# Editing a helical minibinder against a bacterial adenylate kinase family enzyme

The target is a bacterial enzyme of the adenylate kinase family, or possibly one domain of it. Its site combines helices bearing methionine, leucine and tryptophan with loops rich in aromatic, proline and charged residues.

Target sequence: MQKIVIFGNAGSGKTTLARHYANHYGLARLDLDTLAWTDATPPSRKALCDSAEEIETFIAQNRKWVIEGVYAGLLGVAIVRADQLFFMNPGVEACVANCKSRPWEPHKYKSAAQQDKNLAMLIEWVRRYPNRRDEYSLAAHRALFDSFTGEKKEVTRNDENLPSPRSAFKSLTVR

Starting binder, 78 residues: MSLLKRIARYLKSKIEEYGEEGLKSISKDERKFFLNLVDFVEENDDDEGDDDIREMLAYAYATVEEDIEEAKKRRKKQ

A model of the two together, with the target as the first chain:
């Protein structure tokens, strides 16, 4: 069964894991941020029912998928249909270290100096995660994870070996 | 104009419209963070695919929108 939801803080590795599963196991990938906003001028958050309809359409069109995101409301829609959850929660300091260790990314930034400016903002964002109370928060993600009754894993370390999707999950060797 | 730039322009406009007195729950440090973020997004010609920027903008948007709603409630009570 290969219907996976991945969520967590910035710098937690959620996008990396989602891309890994999509590439190596042939899963369709959806980033929930792409469904969160209207095309309006000015832009606005899409109504949950409209985003939910798009999520259900994606799920109906794809037998195997990985969905990643940060918006707890949208994650809640996807989780109803999931076989497995991954909560990427290595802790704030690990997320900060991951952000600092990112290589130069010329496809995202015009210069290394621009990437460095973004890093300071990103670190502040990452540090806010435990103290927020919104849908992007640790508390919101914790609630989603705790309420799920299926197979789930909270990844609490950067160096934790992550297995292939559920069919091979029982063979996971913790590092 | 990309979605991220449209969001950034919206946020800049609202932060300026309401000012510190209108957006009471946003600290001076957080306000500076949001304006730095907005300026960065507007200066960047790169794509809409930066996950970190998207997440930060989403937080800024939600935070500013919550304060705008509080400001509107205060206006109605006056």
């Amino acid at each position: 069964m290969q219907k996976i939801v991945i969520f967590g803080n910035a710098g937690s590795g959620k996008t990396t894991l989602a891309r890994h599963y999509a590439n190596h196991y042939g899963l369709a990938r959806l980033d929930l941020d792409t469904l969160a906003w209207t095309d309006a001028t000015p832009p606005s958050r899409k109504a949950l029912c409209d985003s939910a309809e798009e999520i259900e359409t994606f799920i109906a069109q794809n037998r195997k998928w990985v969905i990643e995101g940060v918006y707890a409301g949208l994650l809640g829609v996807a989780i109803v249909r999931a076989d497995q959850l991954f909560f990427m929660n290595p802790g704030v300091e690990a997320c900060v270290a991951n952000c600092k260790s990112r290589p130069w990314e010329p496809h995202k930034y015009k210069s290394a100096a621009q990437q460095d400016k973004n890093l300071a903002m990103l670190i502040e964002w990452v540090r806010r995660y435990p103290n927020r109370r919104d849908e992007y928060s640790l508390a919101a993600h914790r609630a989603l994870f705790d309420s799920f009754t299926g197979e789930k894993k909270e990844v609490t370390r950067n160096d934790e070996n992550l297995p292939s999707p559920r069919s091979a999950f029982k063979s996971l060797t913790v590092r | 104009m990309s979605l991220l730039k449209r969001i950034a322009r919206y946020l800049k406009s609202k932060i300026e419209e309401y000012g510190e007195e209108g957006l009471k729950s946003i600290s001076k440090d957080e306000r500076k963070f949001f304006l730095n973020l907005v300026d960065f997004v507007e200066e960047n010609d790169d794509d809409e695919g930066d996950d970190d920027i998207r997440e930060m903008l989403a937080y800024a948007y939600a935070t500013v929108e919550e304060d705008i709603e509080e400001a509107k409630k205060r206006r109605k009570k006056q």

At the start, binder helix 1 lies against the target's Trp37–Pro43 loop, helix 2 covers target Met121, and helix 3 reaches target Lys14, Arg102 and Tyr136. All structures and outcomes here are model predictions, untested by experiment. Each variant is built on, and compared with, the incumbent: the best design so far.

## D50N

With D50N, in the loop before binder helix 3, computed binding goes up. Asp50 only grazes target Tyr109, whereas Asn50 packs against target Lys108 and Tyr109 and hydrogen-bonds to the Lys108 backbone. An amide can donate a hydrogen bond where a carboxylate cannot, which plausibly explains the gain. The edit is kept.

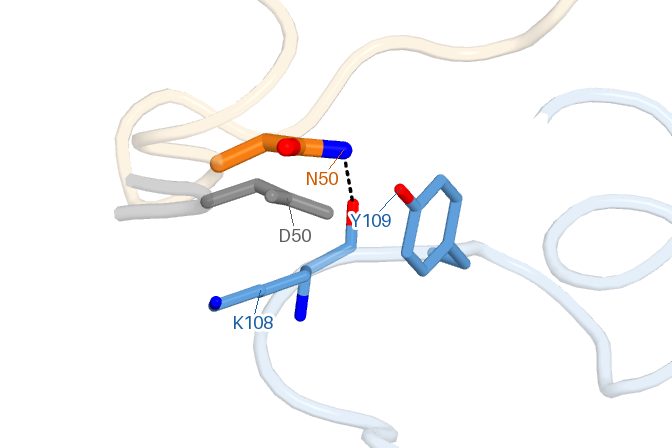
D50N beside target Lys108 and Tyr109, with the old side chain gray, the new one orange and target residues blue. Throughout, dashed lines are the polar contacts of just the one model drawn; the discussion ignores those that don't recur across predictions.

## I53V

I53V, in helix 3, leaves computed binding about the same. Both side chains merely brush target Asn118, so the lost methyl group probably contributes little. Ile53 stays.

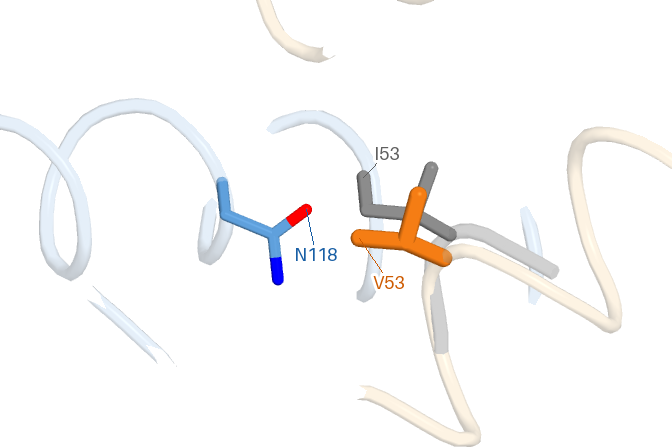
I53V beside target Asn118.

## A62D/D67A

Computed binding goes up with A62D/D67A, both in helix 3. Ala62 scarcely reaches target Tyr136; Asp62 hydrogen-bonds to it and forms a salt bridge with target Arg45, despite the target's nearby acidic Glu135. Binder position 67 has no steady target contact before or after. Asp62 is thus the likelier contributor, but neither edit is tested alone. Both carry forward.

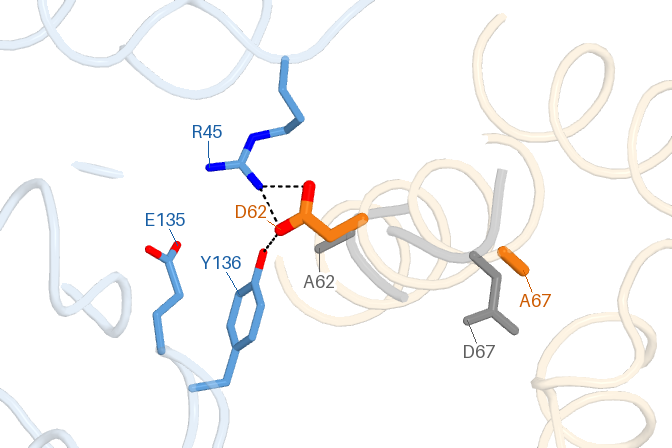
A62D/D67A with target Arg45, Glu135 and Tyr136.

## Y61S

Y61S, in helix 3, makes little difference to computed binding. Tyr61 rests against target Trp37, Ser44 and Arg45, while serine retains only Trp37. The ring's additional packing appears dispensable, though the incumbent keeps it.

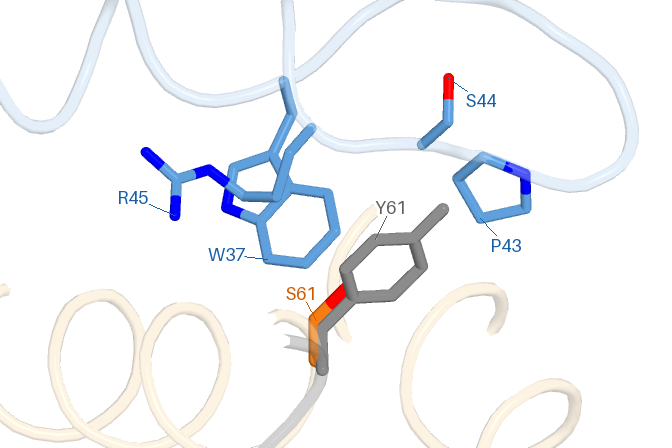
Y61S with target Trp37, Pro43, Ser44 and Arg45.

## Y61F

Computed binding holds steady with Y61F. Phenylalanine keeps the tyrosine's partners and adds target Pro43, which binder Arg6 stops touching. The hydroxyl seems unnecessary, but removing it brings no advantage, and Tyr61 remains.

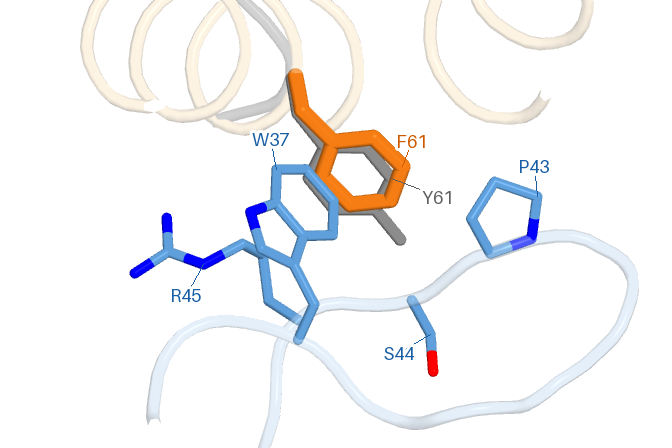
Y61F with target Trp37, Pro43, Ser44 and Arg45.

## N36F

With N36F, in helix 2, computed binding goes down. Asn36 skims target Met121, and Phe36 packs against both it and target Lys117. Meanwhile, binder Glu30 and Tyr59 lose their salt bridge and hydrogen bond to target Arg132. The ring may gain local packing at the expense of polar contacts elsewhere. The edit is dropped.

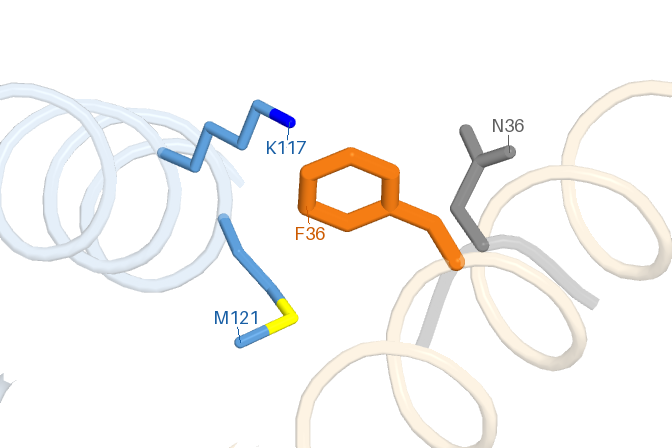
N36F beside target Lys117 and Met121.

## D46V

D46V, in the loop after helix 2, sends computed binding up. Asp46 has only marginal contact with target Lys110, as does Val46 with target Lys108, Tyr109 and Gln114. Next door, however, binder Asp47 gains a backbone-to-backbone hydrogen bond with target Lys108. Valine, whose branching restricts the backbone, may favor a better-fitting loop shape. It joins the incumbent.

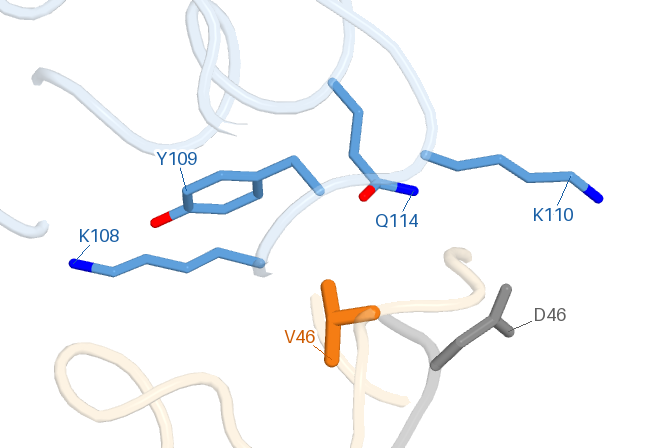
D46V with target Lys108, Tyr109, Lys110 and Gln114.

## L57F

Computed binding is essentially unchanged by L57F, in helix 3. Like leucine, phenylalanine only grazes target Trp37, so the larger side chain apparently finds no useful new surface. Leu57 stays.

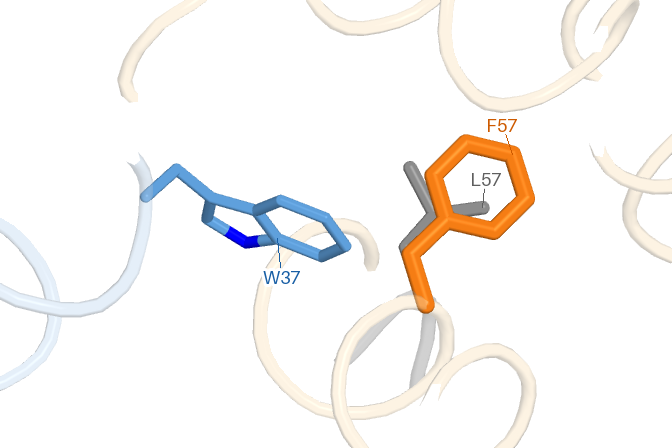
L57F beside target Trp37.

## N36F on the Val46 incumbent

When N36F is made with Val46 present, computed binding goes down again. The ring once more settles against target Lys117 and Met121. This time binder Asp47, Asn50 and Asp51 lose contacts with target Lys108, although Asp51 gains a hydrogen bond to target Thr15. The losses differ between backgrounds, but both suggest that a ring here disturbs the wider fit. Asn36 is retained.

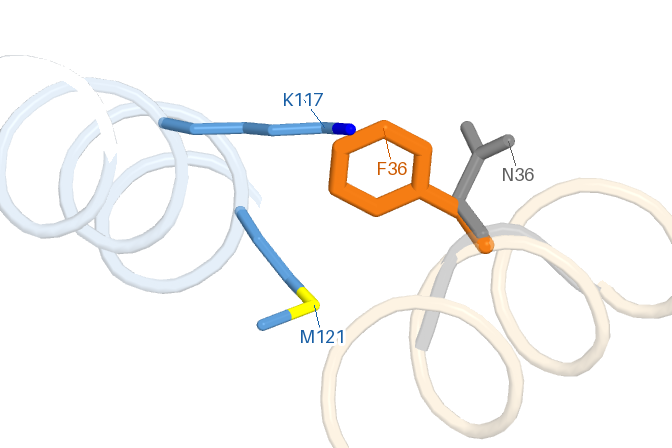
N36F on the Val46 incumbent, with target Lys117 and Met121.

## V46N/D52R

V46N/D52R alters the loop and helix 3, and computed binding goes down. Asn46 hydrogen-bonds to the target backbone at His107 and Lys108, but binder Asp47 loses its own backbone bond. Arg52 still touches target Leu122 while forfeiting Asp52's salt bridges to target Arg102 and Lys108. Reversing the charge beside these basic residues is the likeliest cost, though the pairing leaves that unproven. Neither edit is kept.

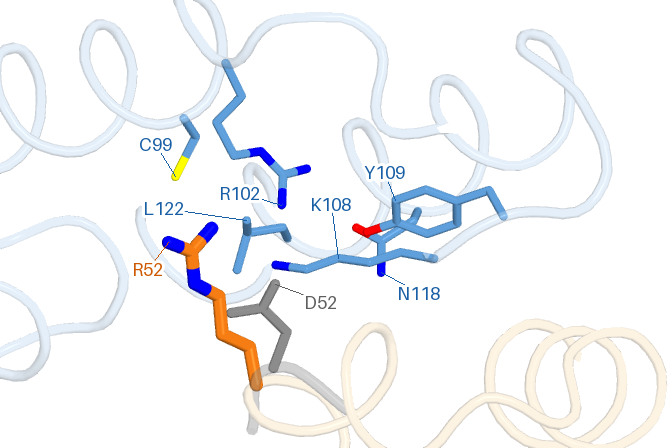
D52R with target Arg102, Lys108, Leu122 and their neighbors.

## D47P

Computed binding goes up with D47P, in the loop after helix 2. Asp47 lies against target His107 and Lys108; Pro47 extends that packing to Tyr109 and Lys110, without the backbone hydrogen bond to Lys108. Broader packing and a stiffer loop may outweigh that bond. This variant becomes the incumbent.

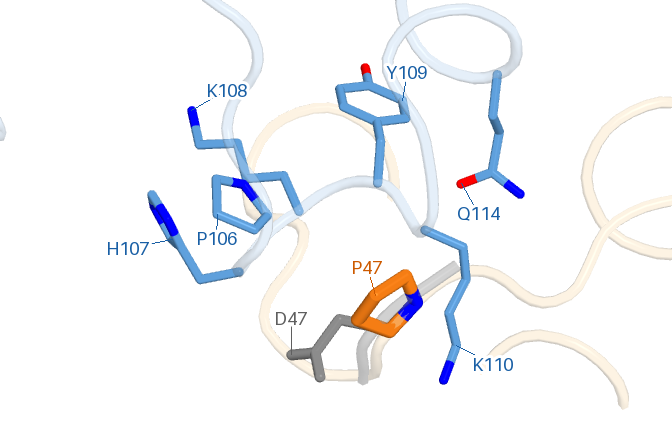
D47P with target Pro106 through Lys110, and Gln114.

## D51W

With D51W, early in helix 3, computed binding goes down. Asp51 sits near the like-charged target Asp31 but forms a salt bridge with target Lys108. Tryptophan instead hydrogen-bonds to Asp31 and packs against it and target Asp33 and Thr34. The lost bridge, or a bulky ring in polar surroundings, may cost more than these contacts repay. Asp51 stays.

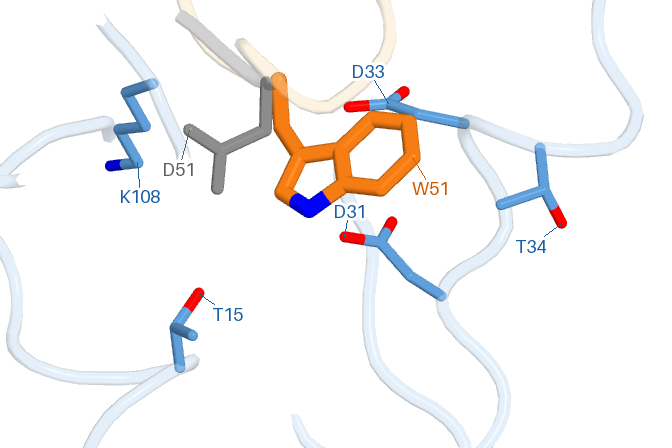
D51W with target Thr15, Asp31, Asp33, Thr34 and Lys108.

## I7L

I7L, in helix 1, leaves computed binding roughly level. Both isomers pack against target Trp37 and Pro43, suggesting that this hydrophobic patch accepts either branching pattern. The incumbent stands.

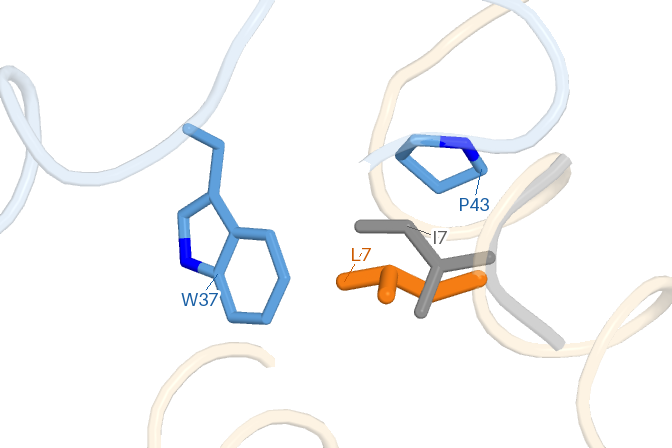
I7L beside target Trp37 and Pro43.

## R6Y/D62W

Computed binding goes down with R6Y/D62W, in helices 1 and 3. Tyr6 packs against target Pro42 and Pro43 but lacks Arg6's hydrogen bond to the target Ala40 backbone. Trp62 meets target Ala36, Tyr71, Leu74 and Tyr136, giving up Asp62's salt bridge to target Arg45 and hydrogen bond to Tyr136. Each edit trades polar pairing for aromatic bulk, so either or both could be responsible. Both are discarded.

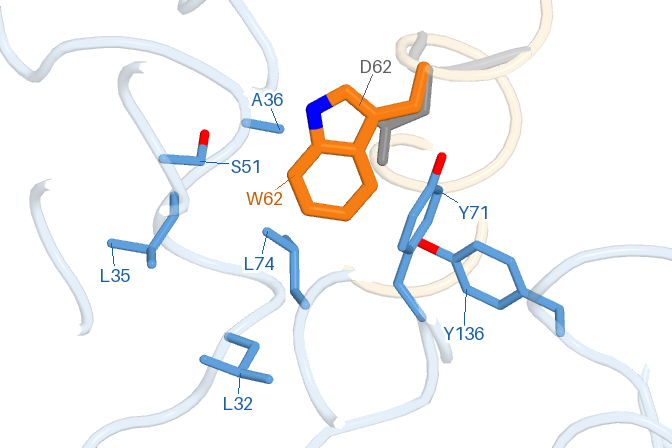
D62W, with the old binder laid onto the new pose, near target residues including Ala36, Tyr71, Leu74 and Tyr136.

## E30D/V46L

E30D/V46L, in helix 2 and the following loop, hardly moves computed binding. Both original side chains make only glancing contacts. Asp30 forms a salt bridge with target Arg128, and Leu46 packs against target Tyr109 and Gln114, while binder Phe40 loses Gln114. The edits may be individually neutral or may cancel; neither carries forward.

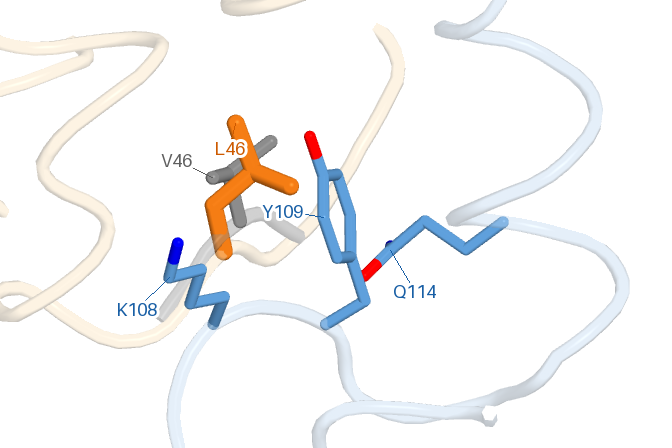
V46L with target Lys108, Tyr109 and Gln114.

## Y61F on the Pro47 incumbent

With Y61F on this background, computed binding again stays about the same. Phe61 adds target Pro43 to the tyrosine's contacts as binder Arg6 loses it, seemingly an even exchange. Tyr61 is retained.

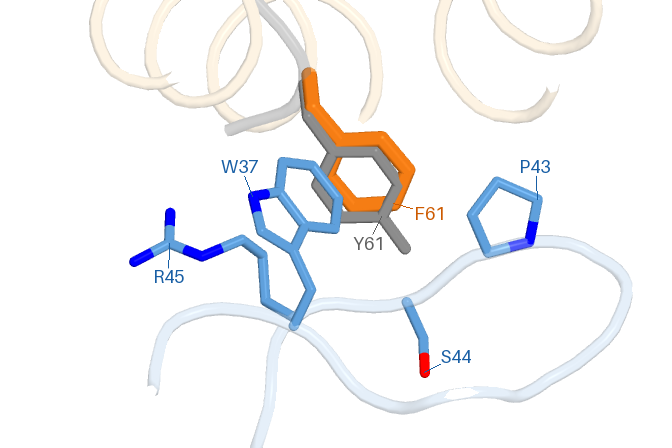
Y61F on the Pro47 incumbent, with target Trp37, Pro43, Ser44 and Arg45.

## L37F

L37F, in helix 2, takes computed binding down. Either side chain packs against target Met121. Elsewhere, binder Asp51 approaches the like-charged target Asp33 and binder Arg6 loses target Pro43, but binder Glu30 gains a salt bridge with target Arg132. These mixed changes do not clearly explain the decline. Leu37 stays.

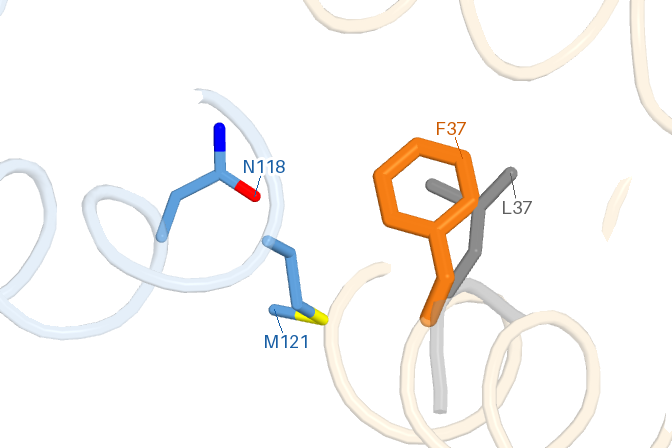
L37F beside target Asn118 and Met121.

## D46V/D47P/D50N/A62D/D67A

The best design overall carries D46V/D47P/D50N/A62D/D67A. Computed binding goes up by a large margin over the start, and the interface is predicted with confidence.

Final sequence: MSLLKRIARYLKSKIEEYGEEGLKSISKDERKFFLNLVDFVEENDVPEGNDDIREMLAYAYDTVEEAIEEAKKRRKKQ

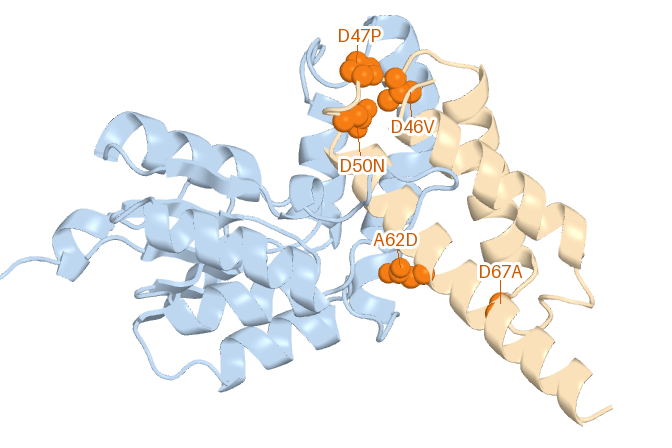
The final complex, with the target pale blue, the binder pale orange and side chains that differ from the start as orange spheres.

## What this target wants from a binder

The modelled interface rests on hydrophobic packing. Binder Leu3, Ile7 and Tyr10 cover the target's Trp37–Pro43 loop; binder Phe33, Leu37 and Phe40 surround target Met121; and binder Met56, Ala58 and Tyr59 meet the surface around target Trp125 and Tyr136. Most of these positions are never varied, so their importance is inferred from contacts.

In the binder loop facing target His107–Lys110, the predictions favor Val46, Pro47 and Asn50 over aspartates, despite the nearby lysines. Shape and backbone hydrogen bonding appear to matter more there than opposite charge. Along helix 3 they favor acids with basic partners: binder Asp51 with target Lys108 and, on the evidence of paired edits, binder Asp52 with target Arg102 and Lys108, and binder Asp62 with target Arg45.

Binder positions 7, 53, 57 and 61 tolerate the edits tried without benefiting. The predictions disfavor phenylalanine at 36 or 37, tryptophan at 51 and, less certainly, arginine at 52 or aromatic replacements at 6 and 62. Extra packing is generally a poor trade here when it costs an established salt bridge or hydrogen bond.